Building a nanobody against a bacterial DNA alkylation repair protein

Target, DNA alkylation repair protein from Bacteria: MQLEEVMQQLEKYGTEQNRKTFKNHGAKEPLFGVSFANLKLLKKKIKKNHDLANSLWETKNMDAMTLATMILDPKKLTSEQLNRWVQQVDYY

Starting nanobody, numbered sequentially from its first residue: QVQLVESGGGVVQPGRSLRLSCAASGSISSLIFLGWYRQAPGKQRELVASILDEDDYTNYADSVKGRFTISRDNSKNTMYLQMNSLKPEDTAVYYCYAFVWQIDGYVGARLPAYWGQGTQVTVSS

Computed backbone of the complex, before any changes:
């Protein structure tokens, strides 16, 4: 799947009820409000895709970034990339 | 609540060894240990070693290669850092970092990323 298709699926899965619930627990925009069950469905379709994980992370959408952590390819993860992602989570 | 707790720090002489442990606790459905970071006084937190649970894929900072070894025991939800031939430059607070998913606690309020509380390592004569 390509980035645009995944973002469309994330938006389709998102609900305003989940957006409100997630924001009440500290989630930040941009955010579609995708349940973890639906993120797991997308993970099953995508499996491992490091380039897509990178693209999802760069959208800064919280649902997309969560999916990126689920589909990253450990064989392609560099120490530099890990350090960058960790620093961005701390400031998010 | 999910917690990552580091242990095994202390004060040792140069050339000695320490073994750090990072244990995850709480109602955890799954977990990916990512690695160890350290922060010396007045410096930024830096990556020391990384490991990915699926393939035991490891990376090390150049300053620790050949001296430090990262490992994990998935049956205990524990990650380790064996630190040999310690130098004064290794003095820092050491933190573990992991992605942790809770059994019933995911609400999308934050990314599943957690730091431990830190354990002090001091290498001095």

Every structure and every binding effect described here comes from computation; none has been measured.

1. The first variant carries two mutations: S50E in CDR2, which swaps a small polar residue for a larger, negatively charged one, and V107L in CDR3, which slightly enlarges a greasy side chain. Put simply, the pair is predicted to make this binder stick to the target less tightly, so the starting design remains the baseline. The contacts cannot say why. Neither the start nor this variant settles into a pose that can be trusted, so there is no reliable neighbor to assign to either residue.

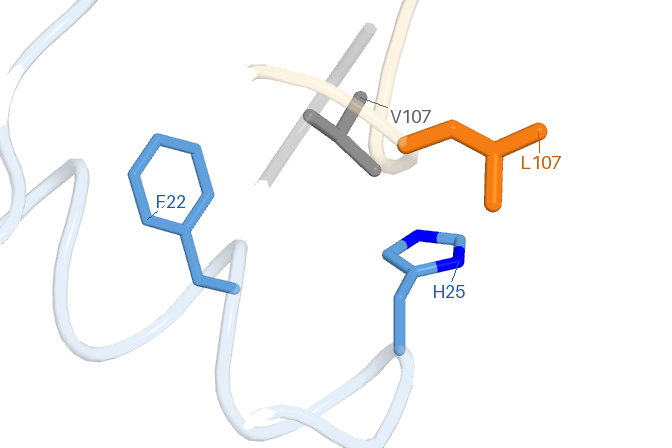
Close-up of V107L, with the old side chain in gray, the new one in orange and the target's F22 and H25 in blue. Dashes in these pictures mark polar contacts in a single prediction; some don't hold up in repeat predictions, and the text doesn't count them.

2. The next variant changes two more CDR3 positions. G108N puts a polar side chain where there was none, and R110K exchanges one positively charged residue for another. The predicted outcome of G108N with R110K for engagement of the target is essentially no change, and the baseline stays as it was. The modelled pose is still too uncertain to read contacts from, so this result says little about what either position does.

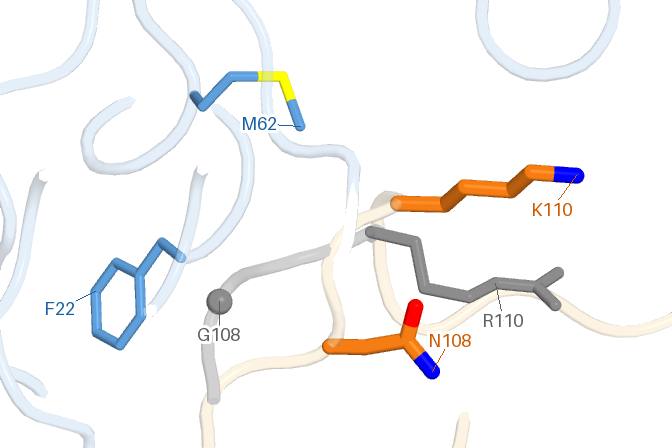
Close-up of G108N and R110K, with the target's F22 and M62.

3. D53I, in CDR2, replaces a negatively charged side chain with a greasy, branched one. When D53I is introduced into the running best, predicted binding to the target is improved, and the mutation is carried forward into a new baseline. The model now settles on a definite pose, yet the binder's I53 makes no lasting contact with the target in it. The gain therefore cannot be traced to a new contact, and the contacts leave it unexplained.

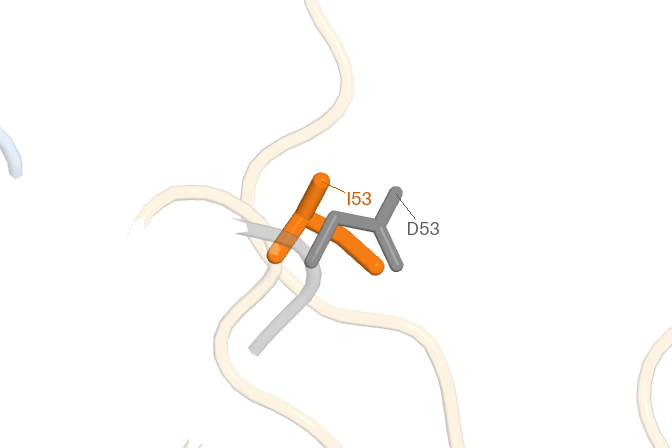
Close-up of D53I, with the old binder laid onto the new pose and no target residue close enough to be drawn.

4. I32L, in CDR1, exchanges two greasy side chains of the same size that branch at different points. If the binder undergoes I32L, its complex with the target is expected to form about as readily as before, so the baseline keeps I32. Both the old and the new residue rest against the target's T69. Nearby, the binder's W101 moves from T66 to T69, and its Y114 lets go of Y92. The likely reason for so little change is that the two side chains are nearly equivalent in size and greasiness.

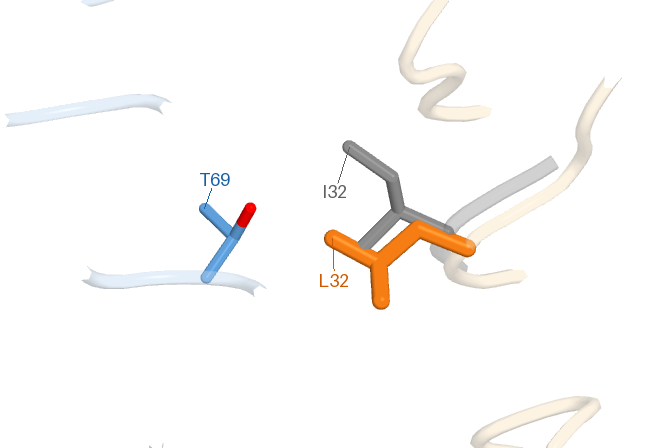
Close-up of I32L, with the target's T69.

5. Two CDR3 mutations arrive together: V107D, from greasy to negatively charged, and A113V, from a very small side chain to a larger greasy one. After V107D and A113V, the binder likely binds much tighter, and both are carried forward. V107 only grazed the target's F22, whereas D107 sits against S35 and its side chain hydrogen-bonds to the backbone of F36. A113 had paired backbone to backbone with D90 and Y92 and touched Y91; V113 gives that up and packs against V86 and D90. Elsewhere, the binder's N59 gains hydrogen bonds to the backbone of L77 and S79, and its W115 gains one to D90. A plausible reading is that the added polar and greasy contacts outweigh the lost pairing, but the two mutations cannot be credited separately.

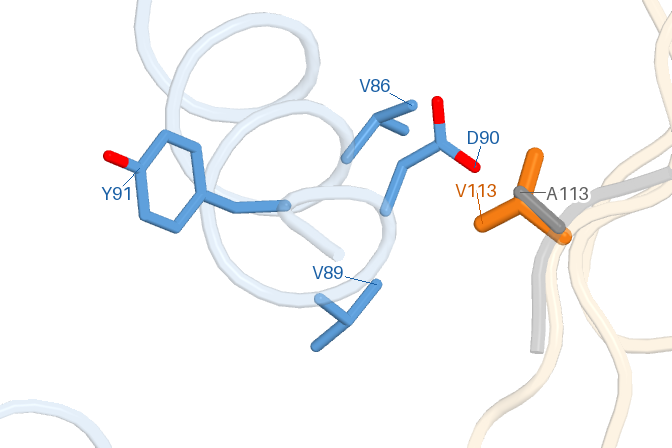
Close-up of A113V, with the target's V86, V89, D90 and Y91.

6. A109V, also in CDR3, enlarges a small greasy side chain. Put simply, A109V is predicted to make this binder stick to the target more tightly, and it joins the baseline. A109 lay against the target's D63, a charged residue that offers a greasy side chain little. V109 instead nestles against F36 and T66, and the extra greasy surface there probably helps. The neighboring D107 also gains a backbone-to-backbone hydrogen bond with F36 and a side-chain hydrogen bond to the backbone of A37, while Y106 reaches T21.

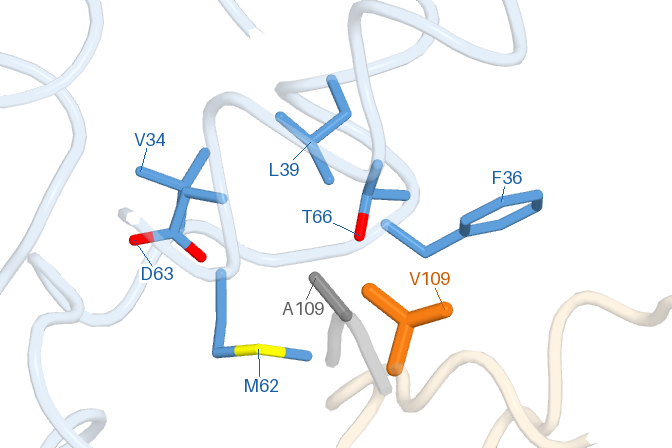
Close-up of A109V, with the target's V34, F36, L39, M62, D63 and T66.

7. G108T, in CDR3, gives a bare glycine a branched, mildly polar side chain. The predicted outcome of G108T for engagement of the target is a loss, and G108 stays in the baseline. The mutation does create a contact: G108 hardly met the target's F22, while T108 lies firmly against it. At the same time, the binder's R110 loses its touch on G26. One inference is that the added bulk crowds this stretch of the loop, so a new contact need not be a net gain.

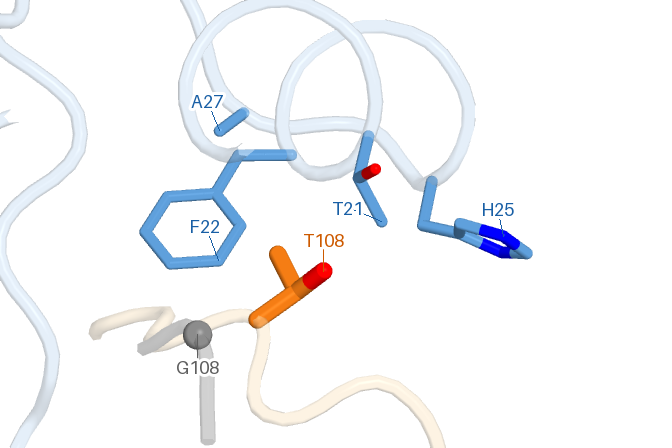
Close-up of G108T, with the target's T21, F22, H25 and A27.

8. L52F, in CDR2, trades a greasy side chain for a larger, aromatic one. When L52F is introduced into the running best, predicted binding to the target is left essentially unchanged, and the baseline keeps L52. The old residue leans on the target's P74; F52 keeps that contact and adds L72. Both side chains are greasy, which probably explains why either is tolerated here, though the added contact brings no visible benefit.

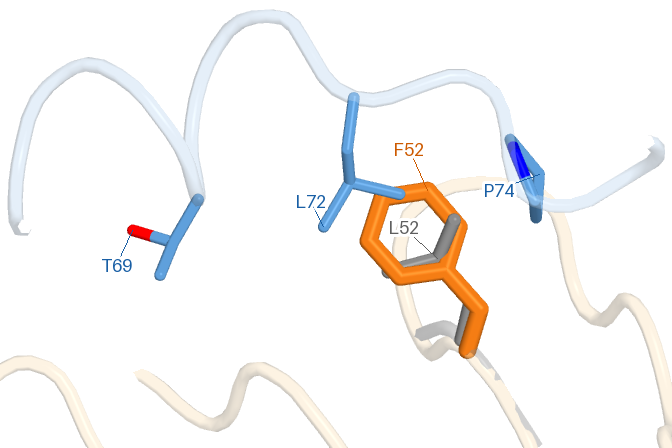
Close-up of L52F, with the target's T69, L72 and P74.

9. This variant pairs F33M in CDR1, which replaces an aromatic ring with a flexible greasy chain, with V109L in CDR3, which lengthens a greasy side chain. If the binder undergoes F33M and V109L, its complex with the target is predicted to form far less readily, and the baseline is kept. F33 touches the target's L72, L77 and L82; M33 keeps only L82. V109 leaves F36 and T66, and L109 turns up against H25 instead. The backbone pairing between D107 and F36 is also lost. Reduced greasy contact at both positions likely contributes, but their shares cannot be separated.

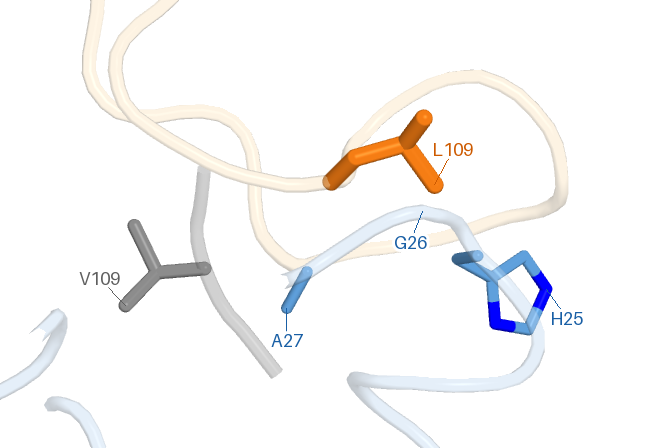
Close-up of V109L, with the old binder laid onto the new pose and the target's H25, G26 and A27.

10. N59M, in CDR2, turns a polar side chain into a greasy one, and F99Y, in CDR3, adds a hydroxyl group to an aromatic ring. After N59M and F99Y, the binder likely binds much more loosely, so neither is kept. N59 hydrogen-bonds to the backbone of the target's L77 and S79. M59 still covers L77, T78 and S79 but cannot make side-chain hydrogen bonds of that kind, a likely part of the cost. Y99 keeps F99's contact with V89 and adds T69. Farther off, D107 loses S35 and its backbone pairing with F36. The effect belongs to the pair, not to either mutation alone.

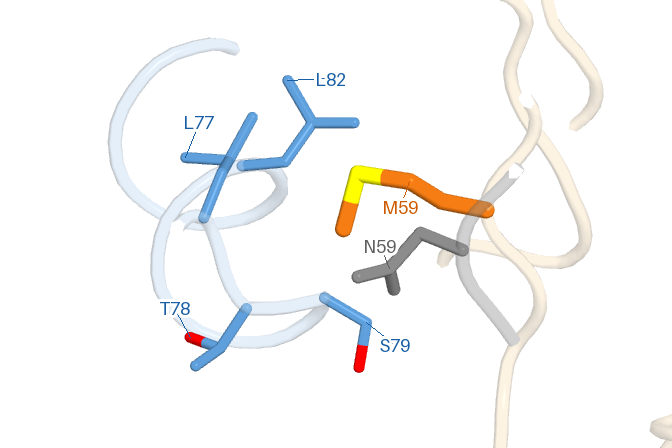
Close-up of N59M, with the target's L77, T78, S79 and L82.

11. V100Q, in CDR3, replaces a greasy side chain with a longer polar one. Put simply, V100Q is predicted to make this binder stick to the target less tightly, and V100 remains. Neither residue makes a lasting contact with the target. The only change recorded at the interface is that the binder's R110 no longer rests on G26. That is too little to explain the result, so the cause stays open.

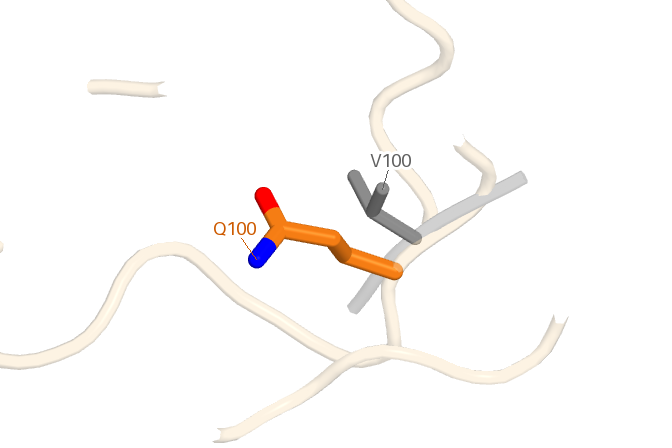
Close-up of V100Q, with no target residue close enough to be drawn.

12. W101Y, in CDR3, substitutes a smaller aromatic residue for the largest one. The predicted outcome of W101Y for engagement of the target is a large loss, and the baseline keeps W101. The tryptophan spans the target's F36 and M70 and hydrogen-bonds to T69. Y101 holds on to F36 and gains T66, but loses M70 and the hydrogen bond. D107 also gives up its hydrogen bonds with F36's backbone partner and the backbone of A37. The smaller ring probably cannot cover the same surface.

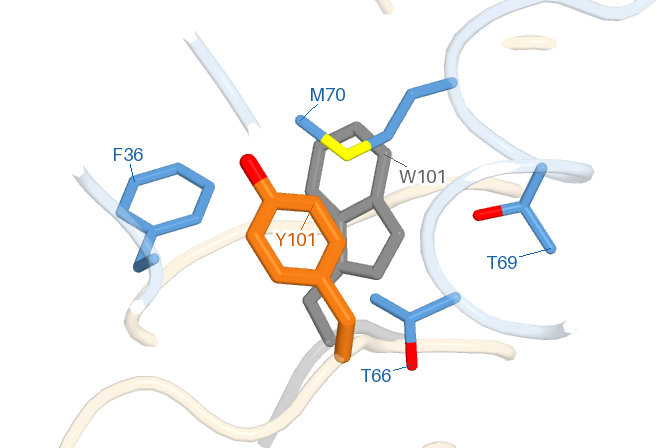
Close-up of W101Y, with the target's F36, T66, T69 and M70.

13. F33I, in CDR1, replaces an aromatic side chain with a smaller greasy one, while R110S, in CDR3, replaces a long, positively charged side chain with a tiny polar one. When F33I and R110S are introduced into the running best, predicted binding to the target is greatly weakened, and the baseline is unchanged. I33 keeps the target's L82 but loses L72 and L77. R110 packs against G26 and A27 and hydrogen-bonds to the backbone of H25, whereas S110 only brushes H25. Both new side chains are smaller, which likely accounts for the lost coverage, though the blame cannot be divided.

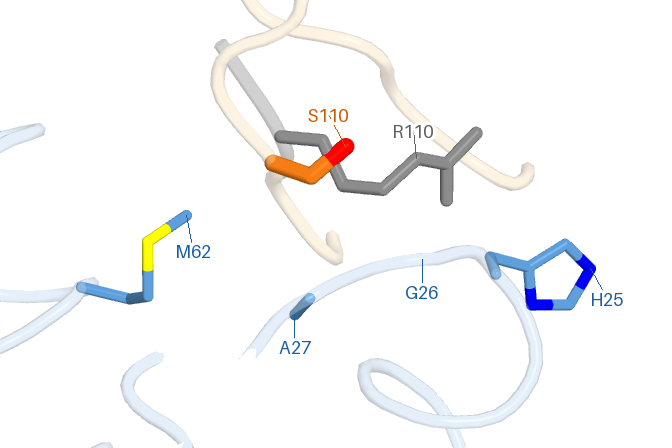
Close-up of R110S, with the target's H25, G26, A27 and M62.

14. Two CDR2 mutations come next: E54D shortens a negatively charged side chain, and Y57L exchanges an aromatic residue for a smaller greasy one. If the binder undergoes E54D and Y57L, its complex with the target is expected to form far less readily, so both are dropped. E54 forms a salt bridge with the target's K43, while the shorter D54 scarcely meets it. L57 still touches P74 and K75, as Y57 does. The lost salt bridge is the clearest local change and may matter most, but the test does not isolate it.

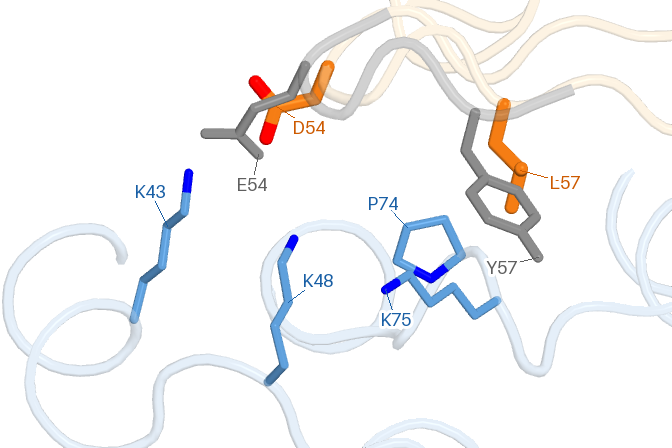
Close-up of E54D and Y57L, with the target's K43, K48, P74 and K75.

15. D107N, in CDR3, removes a negative charge at nearly constant size, and L111K, in the same loop, puts a positive charge on a formerly greasy position. After D107N and L111K, the binder likely binds much more loosely, and the baseline stands. The whole modelled pose shifts. N107 loses every lasting contact D107 had, including those with S35, F36 and A37. L111 leaves the target's greasy M65 and its neighbor T66, and K111 ends up beside Y92. A charged lysine is poorly suited to greasy surroundings, a probable contributor, but the two mutations remain entangled.

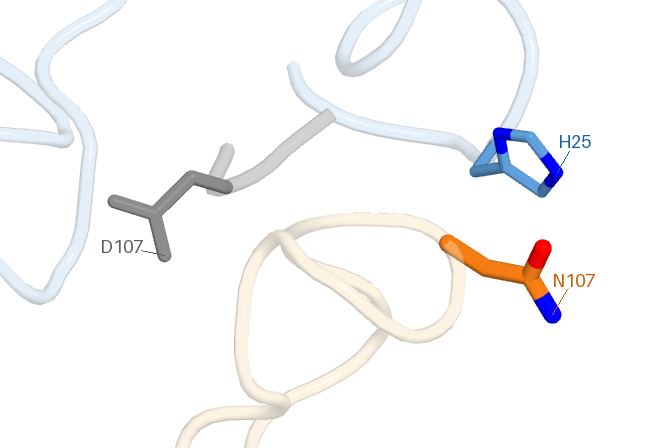
Close-up of D107N, with the old binder laid onto the new pose and the target's H25.

16. D55E, in CDR2, keeps the negative charge and lengthens the side chain slightly. Put simply, D55E is predicted to make this binder stick to the target much less tightly, and D55 is retained. On paper the contacts are identical: each residue forms a salt bridge with the target's K48 and lies against P74. They therefore do not explain the size of the loss.

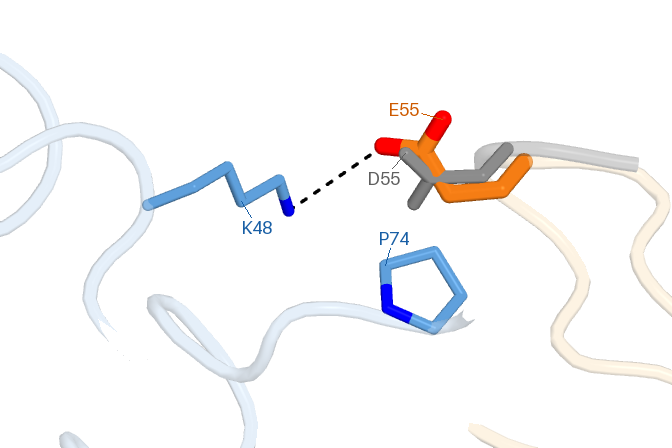
Close-up of D55E, with the target's K48 and P74.

17. R110H, in CDR3, replaces a long, positively charged side chain with a shorter aromatic ring. The predicted outcome of R110H for engagement of the target is a large loss, and the baseline keeps R110. Where R110 lies snugly on G26 and A27, H110 merely skims them, along with H25, M62 and Y92. The hydrogen bond to the backbone of H25 disappears, as does N59's to the backbone of L77. The shorter side chain likely covers this loop of the target less well.

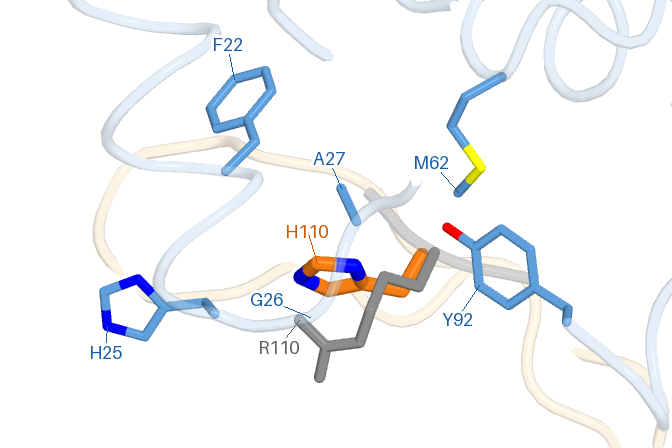
Close-up of R110H, with the target's F22, H25, G26, A27, M62 and Y92.

18. Here two CDR3 mutations are combined: R110M replaces a positively charged side chain with a long, flexible greasy one, and P112K replaces a proline with a positively charged residue. When R110M and P112K are introduced into the running best, predicted binding to the target is improved, and both are carried forward. M110 loses R110's hydrogen bond but stays packed on G26 and A27 and adds H25. K112 only skims V89, where P112 made no lasting contact. Elsewhere, E54 gains a salt bridge with K48, Y97 reaches V86 and L111 reaches T69. Keeping the length of the side chain at 110 may help preserve that coverage, though the pair shares the credit.

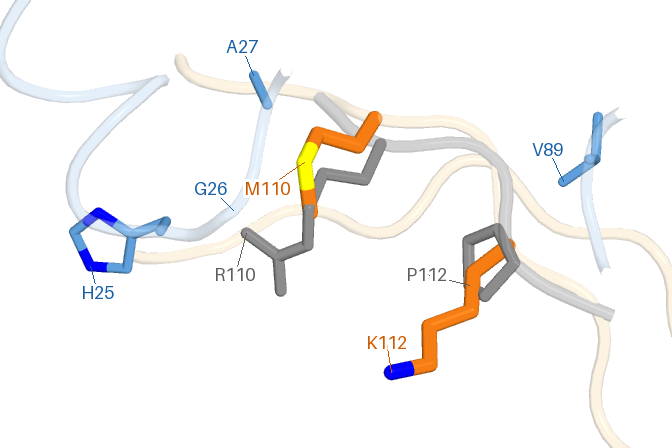
Close-up of R110M and P112K, with the target's H25, G26, A27 and V89.

The best design overall is this last variant, which combines D53I, V107D, A113V, A109V, R110M and P112K and is predicted to bind far better than the start: QVQLVESGGGVVQPGRSLRLSCAASGSISSLIFLGWYRQAPGKQRELVASILIEDDYTNYADSVKGRFTISRDNSKNTMYLQMNSLKPEDTAVYYCYAFVWQIDGYDGVMLKVYWGQGTQVTVSS

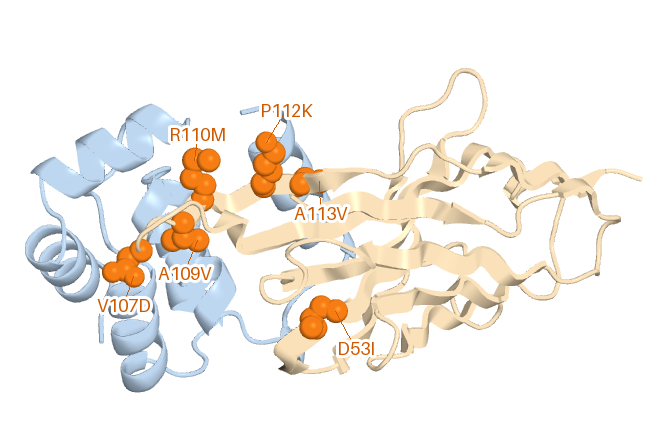
The whole final complex, with the target in pale blue, the binder in pale orange and the side chains that differ from the start shown as orange spheres.

What this target wants from a binder, as far as the predictions go, is broad greasy coverage pinned by a few well-placed polar contacts. In CDR3, they favor W101 over tyrosine, to span F36 and M70 and hydrogen-bond to T69, and V109 over alanine, to fill the space by F36 and T66. Position 110 appears to need a long side chain that covers G26 and A27: methionine and arginine both do this, while histidine and serine do not, although methionine and serine were tested only in pairs. L111 sits among W57, M65, T66, T69 and V89, a poor place for a charge. D107 seems to suit the stretch from S35 to F36, and V113 suits V86, V89 and D90, but they arrived together. G108 is best left without a bulky side chain.

In CDR1, F33 covers L72, L77 and L82; both smaller replacements lost part of that surface, each alongside another mutation. In CDR2, the target's K43 and K48 call for negative charge, with E54 and D55 favored at their present lengths, though the contacts do not show why D55 beats glutamate. N59 offers a hydrogen bond to the backbone of L77 that a greasy side chain cannot replace. Positions 32 and 52 tolerate similar greasy residues. I53 and V100 are favored without touching the target, for reasons that remain unknown. The framework helps too, with R45 bridging to D90 and Y37, L47 and W115 adding contacts, but none of these was varied. The main things to avoid are trimming the large greasy side chains, placing charge in greasy pockets, and assuming that a new contact or a conserved charge guarantees a better binder.